Mutating a minibinder against a GK1464-like domain

The target is a GK1464-like domain-containing protein from Bacillaceae: MDFLSREEVISGMNHSLEPMLERYKLDEVGIYEEEGEGETYYMGYTIKKDNKVFMVHLPYEKNQQGELAVKDSNWTIQIEGNEMKNCKTLDQVFNQIDRIGH

The starting design is a minibinder of 94 residues: MEFEVRNKNKVKDPELKKELRRAMRKVVRLLMLAGGDMIIIFESDPDEKGGKEFLKKLNELAEELEKNPDFEADKFRKYIEEGKNKVIIEPIKQ

Predicted starting complex, target first:
């Protein structure tokens, strides 16, 4: 069980931003967090690519100390009020984003 | 590369929570399209009395952003409060 403080999770995500920009040829990327239902917390990225904006996130669970652990490795992609799921990796996420951008 | 969003939506009514989330996400999208380095913090309280008016104000903000896409993103500041609901939009400085 890998519970980390919010700050520790954010720190790791910050270190991933430039590699993501380079690997997936993004225009911009930022950190996104959102309270979910119950004790679920969503963390991920706001992404700009080819003049479109996506929000992608994983569900986290929050313990009594407010620490976060990944709940499952199922990425959600959001664009213009729609959601798509069943992406297990960032490669799969960005393949879907590229298909939407056509 | 300095774009951060924190959305603390604790509204209990599932339909209002969903509408607030959708409106908040639209504001985020429009701000990111403008290209500024900014932080966006949304806070919503479980008491829904102010939530519907806050939703209206978020939708009005989204409409304003759509009509004025040339706003100065690096200087953009906005604070909206309705009851126990608020949004803070500020530039990020290094």
């Amino acid at each position: 069980m890998d519970f980390l403080s919010r700050e520790e999770v954010i720190s790791g995500m910050n270190h991933s931003l430039e590699p993501m920009l380079e690997r997936y040829k993004l225009d911009e990327v930022g950190i996104y967090e959102e309270e979910g239902e119950g004790e679920t917390y969503y963390m991920g990225y706001t992404i700009k690519k080819d003049n479109k904006v996506f929000m992608v996130h994983l569900p986290y669970e929050k313990n009594q100390q407010g620490e976060l652990a990944v709940k499952d490795s199922n990425w959600t992609i959001q664009i213009e009020g729609n959601e798509m799921k069943n992406c297990k990796t960032l490669d799969q996420v960005f393949n879907q984003i590229d298909r939407i951008g056509h | 590369m300095e774009f951060e969003v924190r959305n603390k939506n604790k509204v209990k009514d599932p339909e209002l929570k969903k509408e607030l989330r959708r409106a908040m996400r639209k504001v985020v999208r429009l701000l990111m399209l403008a290209g500024g380095d900014m932080i966006i913090i949304f806070e919503s309280d479980p008491d829904e009395k102010g939530g519907k008016e806050f939703l209206k104000k978020l939708n009005e903000l989204a409409e304003e952003l759509e009509k004025n896409p040339d706003f100065e993103a690096d200087k953009f500041r906005k604070y909206i409060e309705e009851g126990k609901n608020k949004v803070i939009i500020e530039p990020i400085k290094q």

The site lies mostly on the target's beta strands. The binder's first strand pairs with target I31, E33 and E35 through backbone hydrogen bonds. Its first helix rests on target T46, V53 and M55, and offers arginines to the acidic E34, E37 and E83.

All structures and outcomes here come from comparing computed models, not from measurement. Each variant is one binder mutation made in the incumbent, the best design so far.

S to V at position 44 is worth a look, because it is predicted to impair binding. This residue lies on the binder's second strand, and neither serine nor valine keeps any contact with the target, so the contacts do not explain the loss. S44 stays.

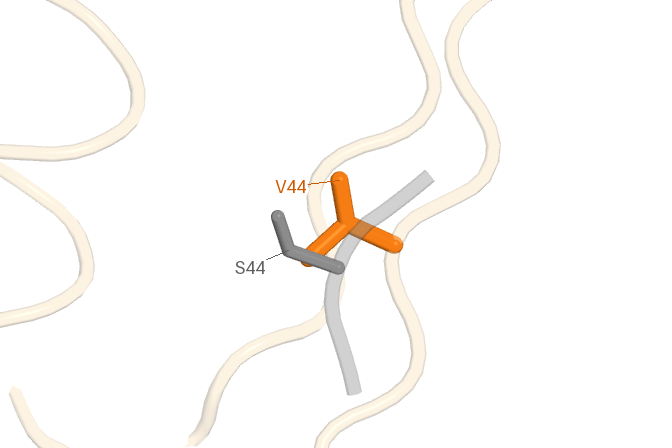
S to V at position 44, with the old side chain gray and the new one orange; target residues, blue in close-ups, are too distant to appear here. Throughout, dashed lines are the polar contacts of just the one model drawn; the text follows the consensus of the predictions, so the two can differ.

What happens to predicted binding with V to I at position 28 is that it goes down. Both side chains reach from the first helix to target M55, but in the variant the neighbouring binder R29 loses target E80. The extra carbon may nudge a closely fitted helix, and V28 is kept.

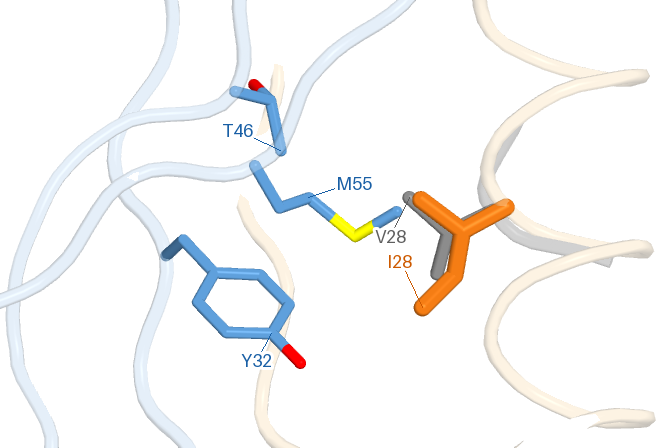
V to I at position 28, with target Y32, T46 and M55.

In the modelled complex, N to R at position 9 is a strongly affinity-reducing change. This loop asparagine only grazes target E35, yet with arginine the binder can no longer be placed reliably. A positive charge near an acidic surface is evidently no guarantee of a gain, and N9 remains.

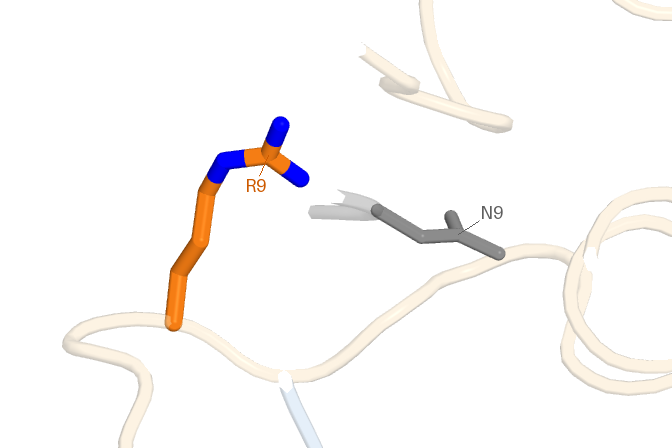
N to R at position 9, overlaid on the incumbent's pose, with no target residue near enough to draw.

When E to G at position 4 is introduced into the incumbent, predicted binding is greatly weakened. The glutamate makes only glancing contact with target I31, but the variant has no dependable binding pose. Glycine is flexible and a poor strand former, so it may loosen the strand that pairs with the target. E4 stays.

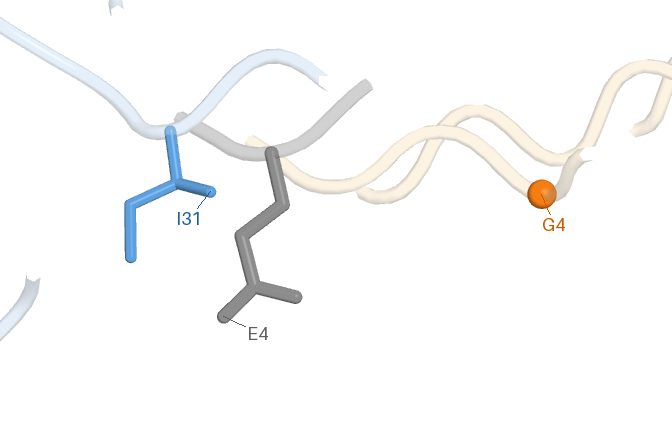
E to G at position 4, overlaid on the incumbent's pose, with target I31.

The variant with M to V at position 1 is expected to keep about the incumbent's affinity. The terminal methionine lies against target L17 and L21, whereas the shorter valine just brushes L17 and V29. That packing seems to contribute little. With nothing gained, M1 is retained.

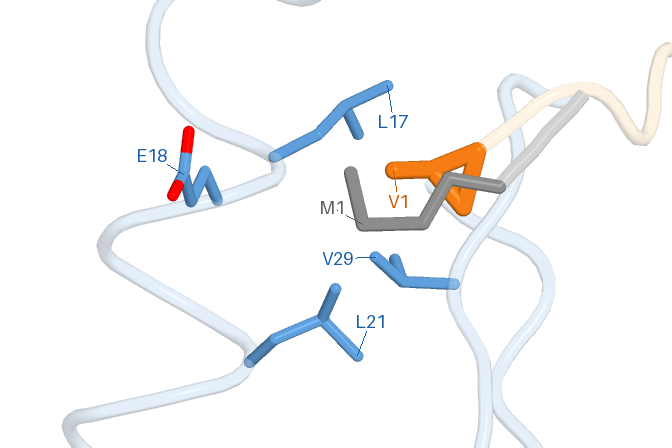
M to V at position 1, with target L17, E18, L21 and V29.

Incorporating F to E at position 3 is predicted to reduce affinity sharply. In the first strand, F3 makes a backbone hydrogen bond with target I31 and packs against T46. With glutamate, the binder's placement becomes uncertain. The likely problem is trading a nonpolar ring for a negative charge against an already acidic target. F3 stays.

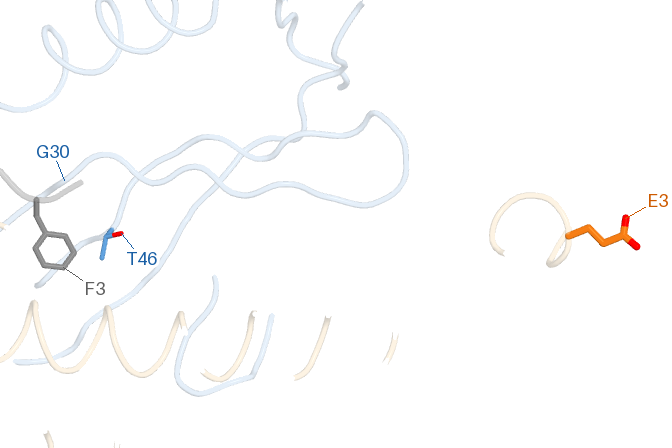
F to E at position 3, overlaid on the incumbent's pose, with target G30 and T46.

K to S at position 10 deserves a look, because it impairs modelled binding. The loop lysine lightly touches target E35, while serine makes no lasting contact, and binder F3 also comes off target T46. Lysine may supply a useful attraction to the acidic surface even without close packing, and it is kept.

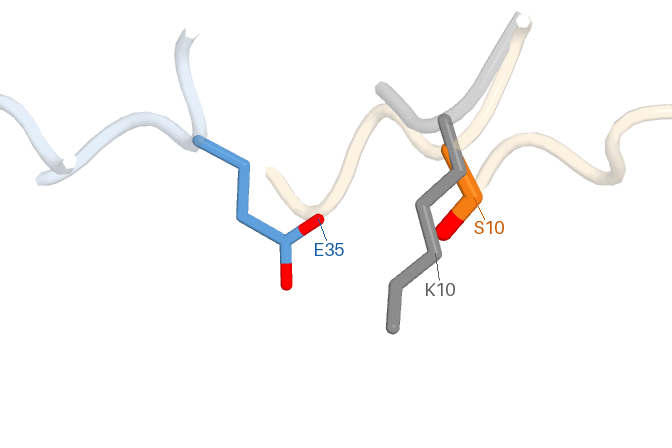
K to S at position 10, with target E35.

With N to R at position 7, predicted binding goes down steeply. N7, on the first strand, forms backbone hydrogen bonds with target E33 and E35 and rests against E34. The arginine variant yields no trustworthy pose. Its long, charged side chain may not fit beside the paired strands, and the mutation is dropped.

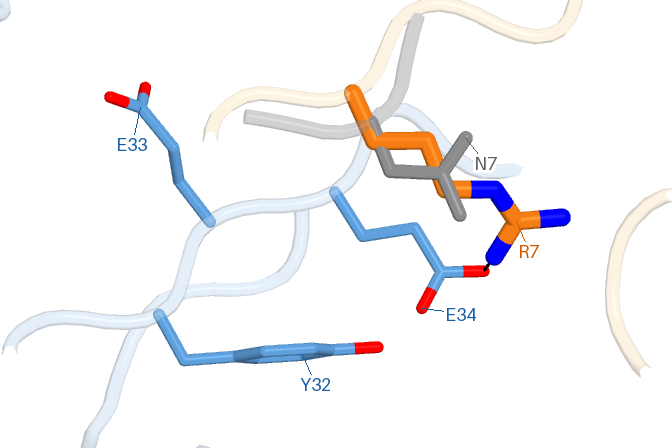
N to R at position 7, with target Y32, E33 and E34.

For the computed complex, V to H at position 28 is a change that greatly reduces affinity. Valine meets target M55 with a small nonpolar surface, whereas histidine leaves the binder without a clear placement. A larger, polar ring probably suits this spot in neither size nor chemistry. V28 stays.

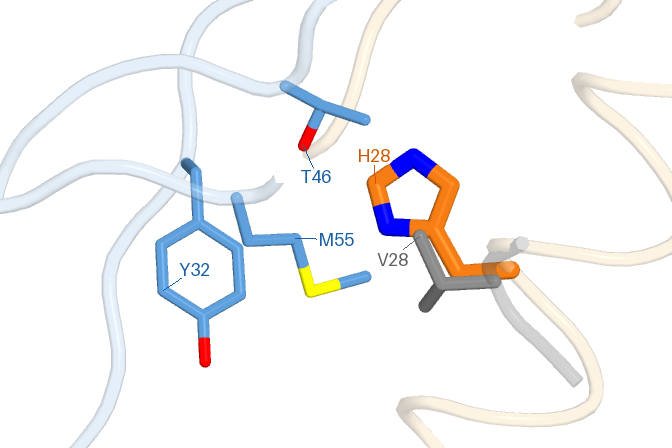
V to H at position 28, with target Y32, T46 and M55.

When G to I at position 36 enters the incumbent, predicted binding is weakened. This binder loop glycine has no steady partner on the target, and isoleucine only skims target E28. The cost may lie within the loop, since glycine allows backbone angles that a branched residue resists. The glycine is kept.

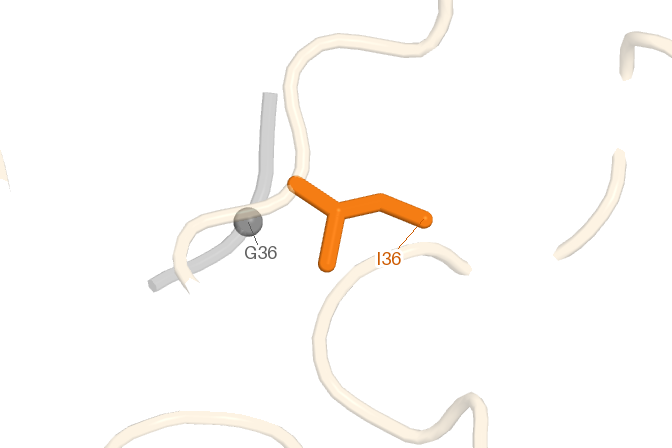
G to I at binder position 36, with no target residue near enough to draw.

The variant with V to M at position 28 is expected to lose much affinity. Methionine keeps target M55 and also reaches Y32, but binder V5 loses both its packing with Y32 and its backbone hydrogen bond to target I31, while picking up E34. The longer side chain appears to gain its contact by disturbing the strand pairing. V28 again stays.

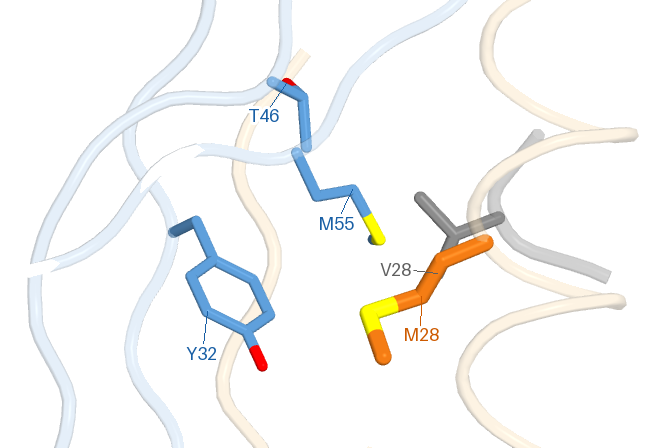
V to M at position 28, with target Y32, T46 and M55.

Incorporating N to I at position 7 is predicted to boost affinity. Isoleucine preserves the backbone hydrogen bonds to target E33 and E35 and the contact with E34, and adds packing against Y32. Unlike arginine, it is compact, nonpolar and branched at the beta carbon, which plausibly suits both the strand and the aromatic ring. This variant becomes the incumbent.

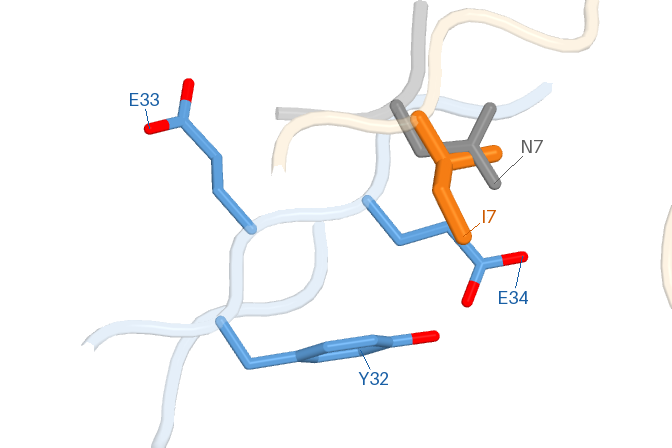
N to I at position 7, with target Y32, E33 and E34.

K to R at position 17 merits a look, because it improves predicted binding. In the incumbent, this first-helix lysine only grazes target G36 and E37, whereas arginine settles against E37. Binder K10 also gains contact with E37 and a hydrogen bond to the backbone of target G36, and binder R21 gains packing with target E34, although binder R6 loses its salt bridge to target E33. Arginine's broad, positive end may help organize this acidic end of the site. R17 is carried forward with I7.

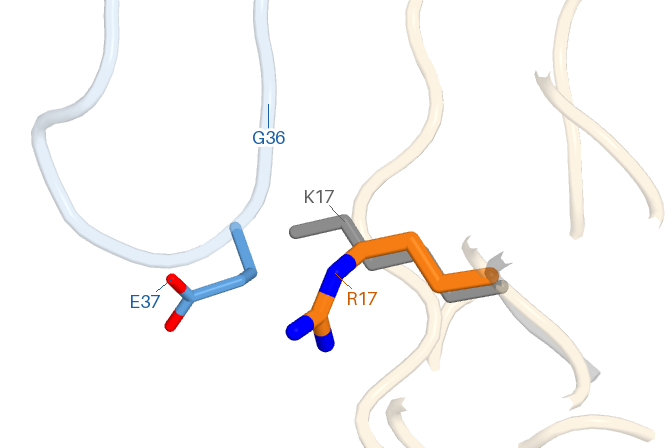
K to R at position 17, with target G36 and E37.

What happens to computed binding with N to D at position 9 is that it falls a long way. By now N9 makes a backbone hydrogen bond with target E35, which aspartate scarcely touches. Binder K10 also loses its salt bridge to E35 and its hydrogen bond to target G36, and new contacts from binder R6, R21 and R25 do not compensate. Repulsion between aspartate and E35 probably displaces the loop. N9 stays.

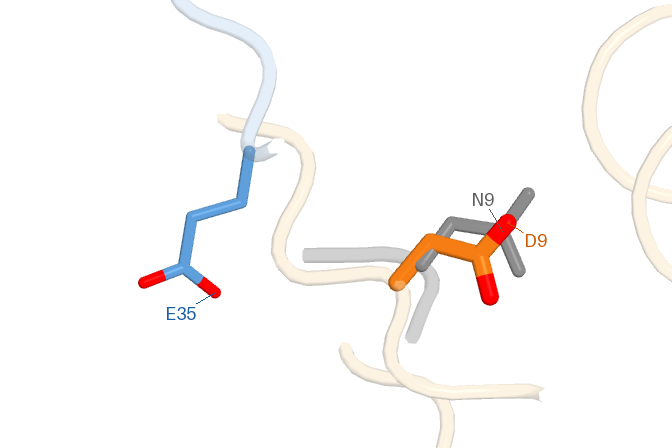
N to D at position 9, with target E35.

In the modelled complex, G to T at position 36 is a strongly affinity-reducing change. Both residues just brush target E28, and the distant binder K10 loses its packing with target E37. These contacts hardly explain so large a loss, but threonine, like isoleucine, is branched and may strain the binder's loop. The glycine remains.

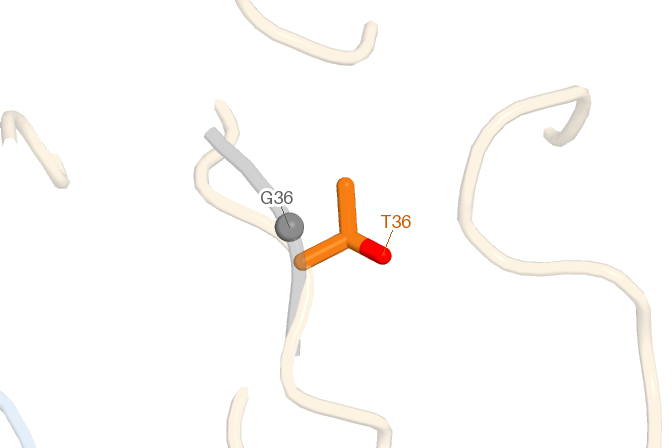
G to T at binder position 36, with no target residue near enough to draw.

When V to L at position 5 is introduced into the incumbent, predicted binding is weakened. Leucine keeps the strand's backbone hydrogen bonds to target I31 and E33 and the contact with Y32, and adds T46. However, binder I7 loses target Y32, and binder M32 loses target V29. The larger side chain seems to crowd its neighbours, and V5 is kept.

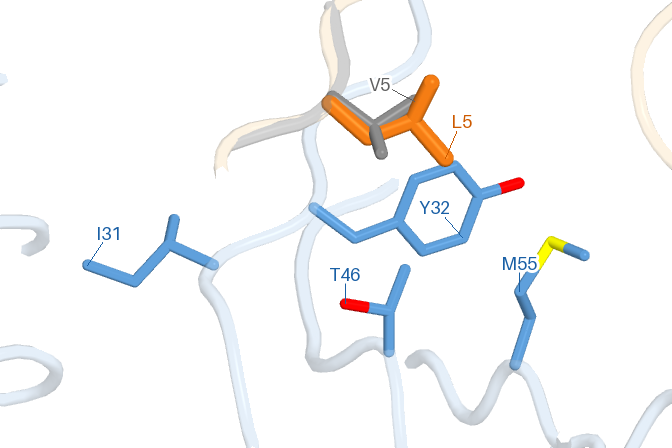
V to L at position 5, with target I31, Y32, T46 and M55.

The best design overall carries N to I at position 7 and K to R at position 17. It is predicted to bind far better than the start, with a confidently modelled interface.

Its sequence is: MEFEVRIKNKVKDPELRKELRRAMRKVVRLLMLAGGDMIIIFESDPDEKGGKEFLKKLNELAEELEKNPDFEADKFRKYIEEGKNKVIIEPIKQ

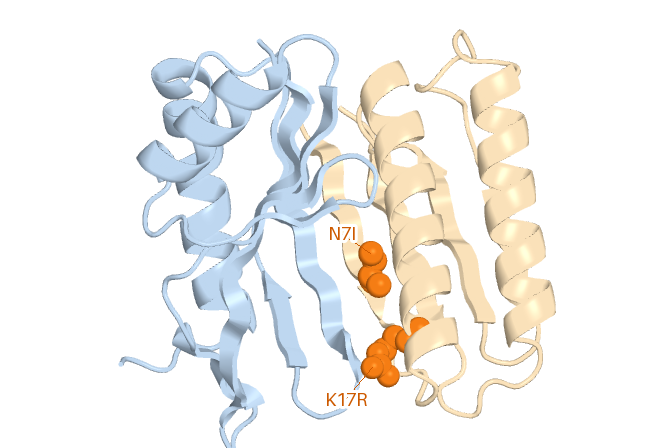
The final complex, with the target pale blue, the binder pale orange, and the mutated side chains I7 and R17 as orange spheres.

The predictions favor, first, a binder strand that pairs with target I31, E33 and E35 and presents nonpolar side chains: F3 against target T46, and the beta-branched V5 and I7 against target Y32. On the helix, they favor a small valine at position 28 against target M55. Binder M32 and L33, which are untested, cover the area around target K48 and V53.

Second, they favor well-placed positive charge facing the target's glutamates. Binder K10 meets E35 and E37, R17 lies against E37, and the untested R21 and R25 form salt bridges with E34 and E83. Beside K10, the neutral N9 extends the backbone pairing.

They disfavor acidic residues at binder positions 3 and 9, arginine at 7 and 9, serine at 10, valine at 44, and extra bulk at 5 and 28, even when it adds a contact. Glycine is best avoided in the strand at position 4 and retained in the loop at position 36.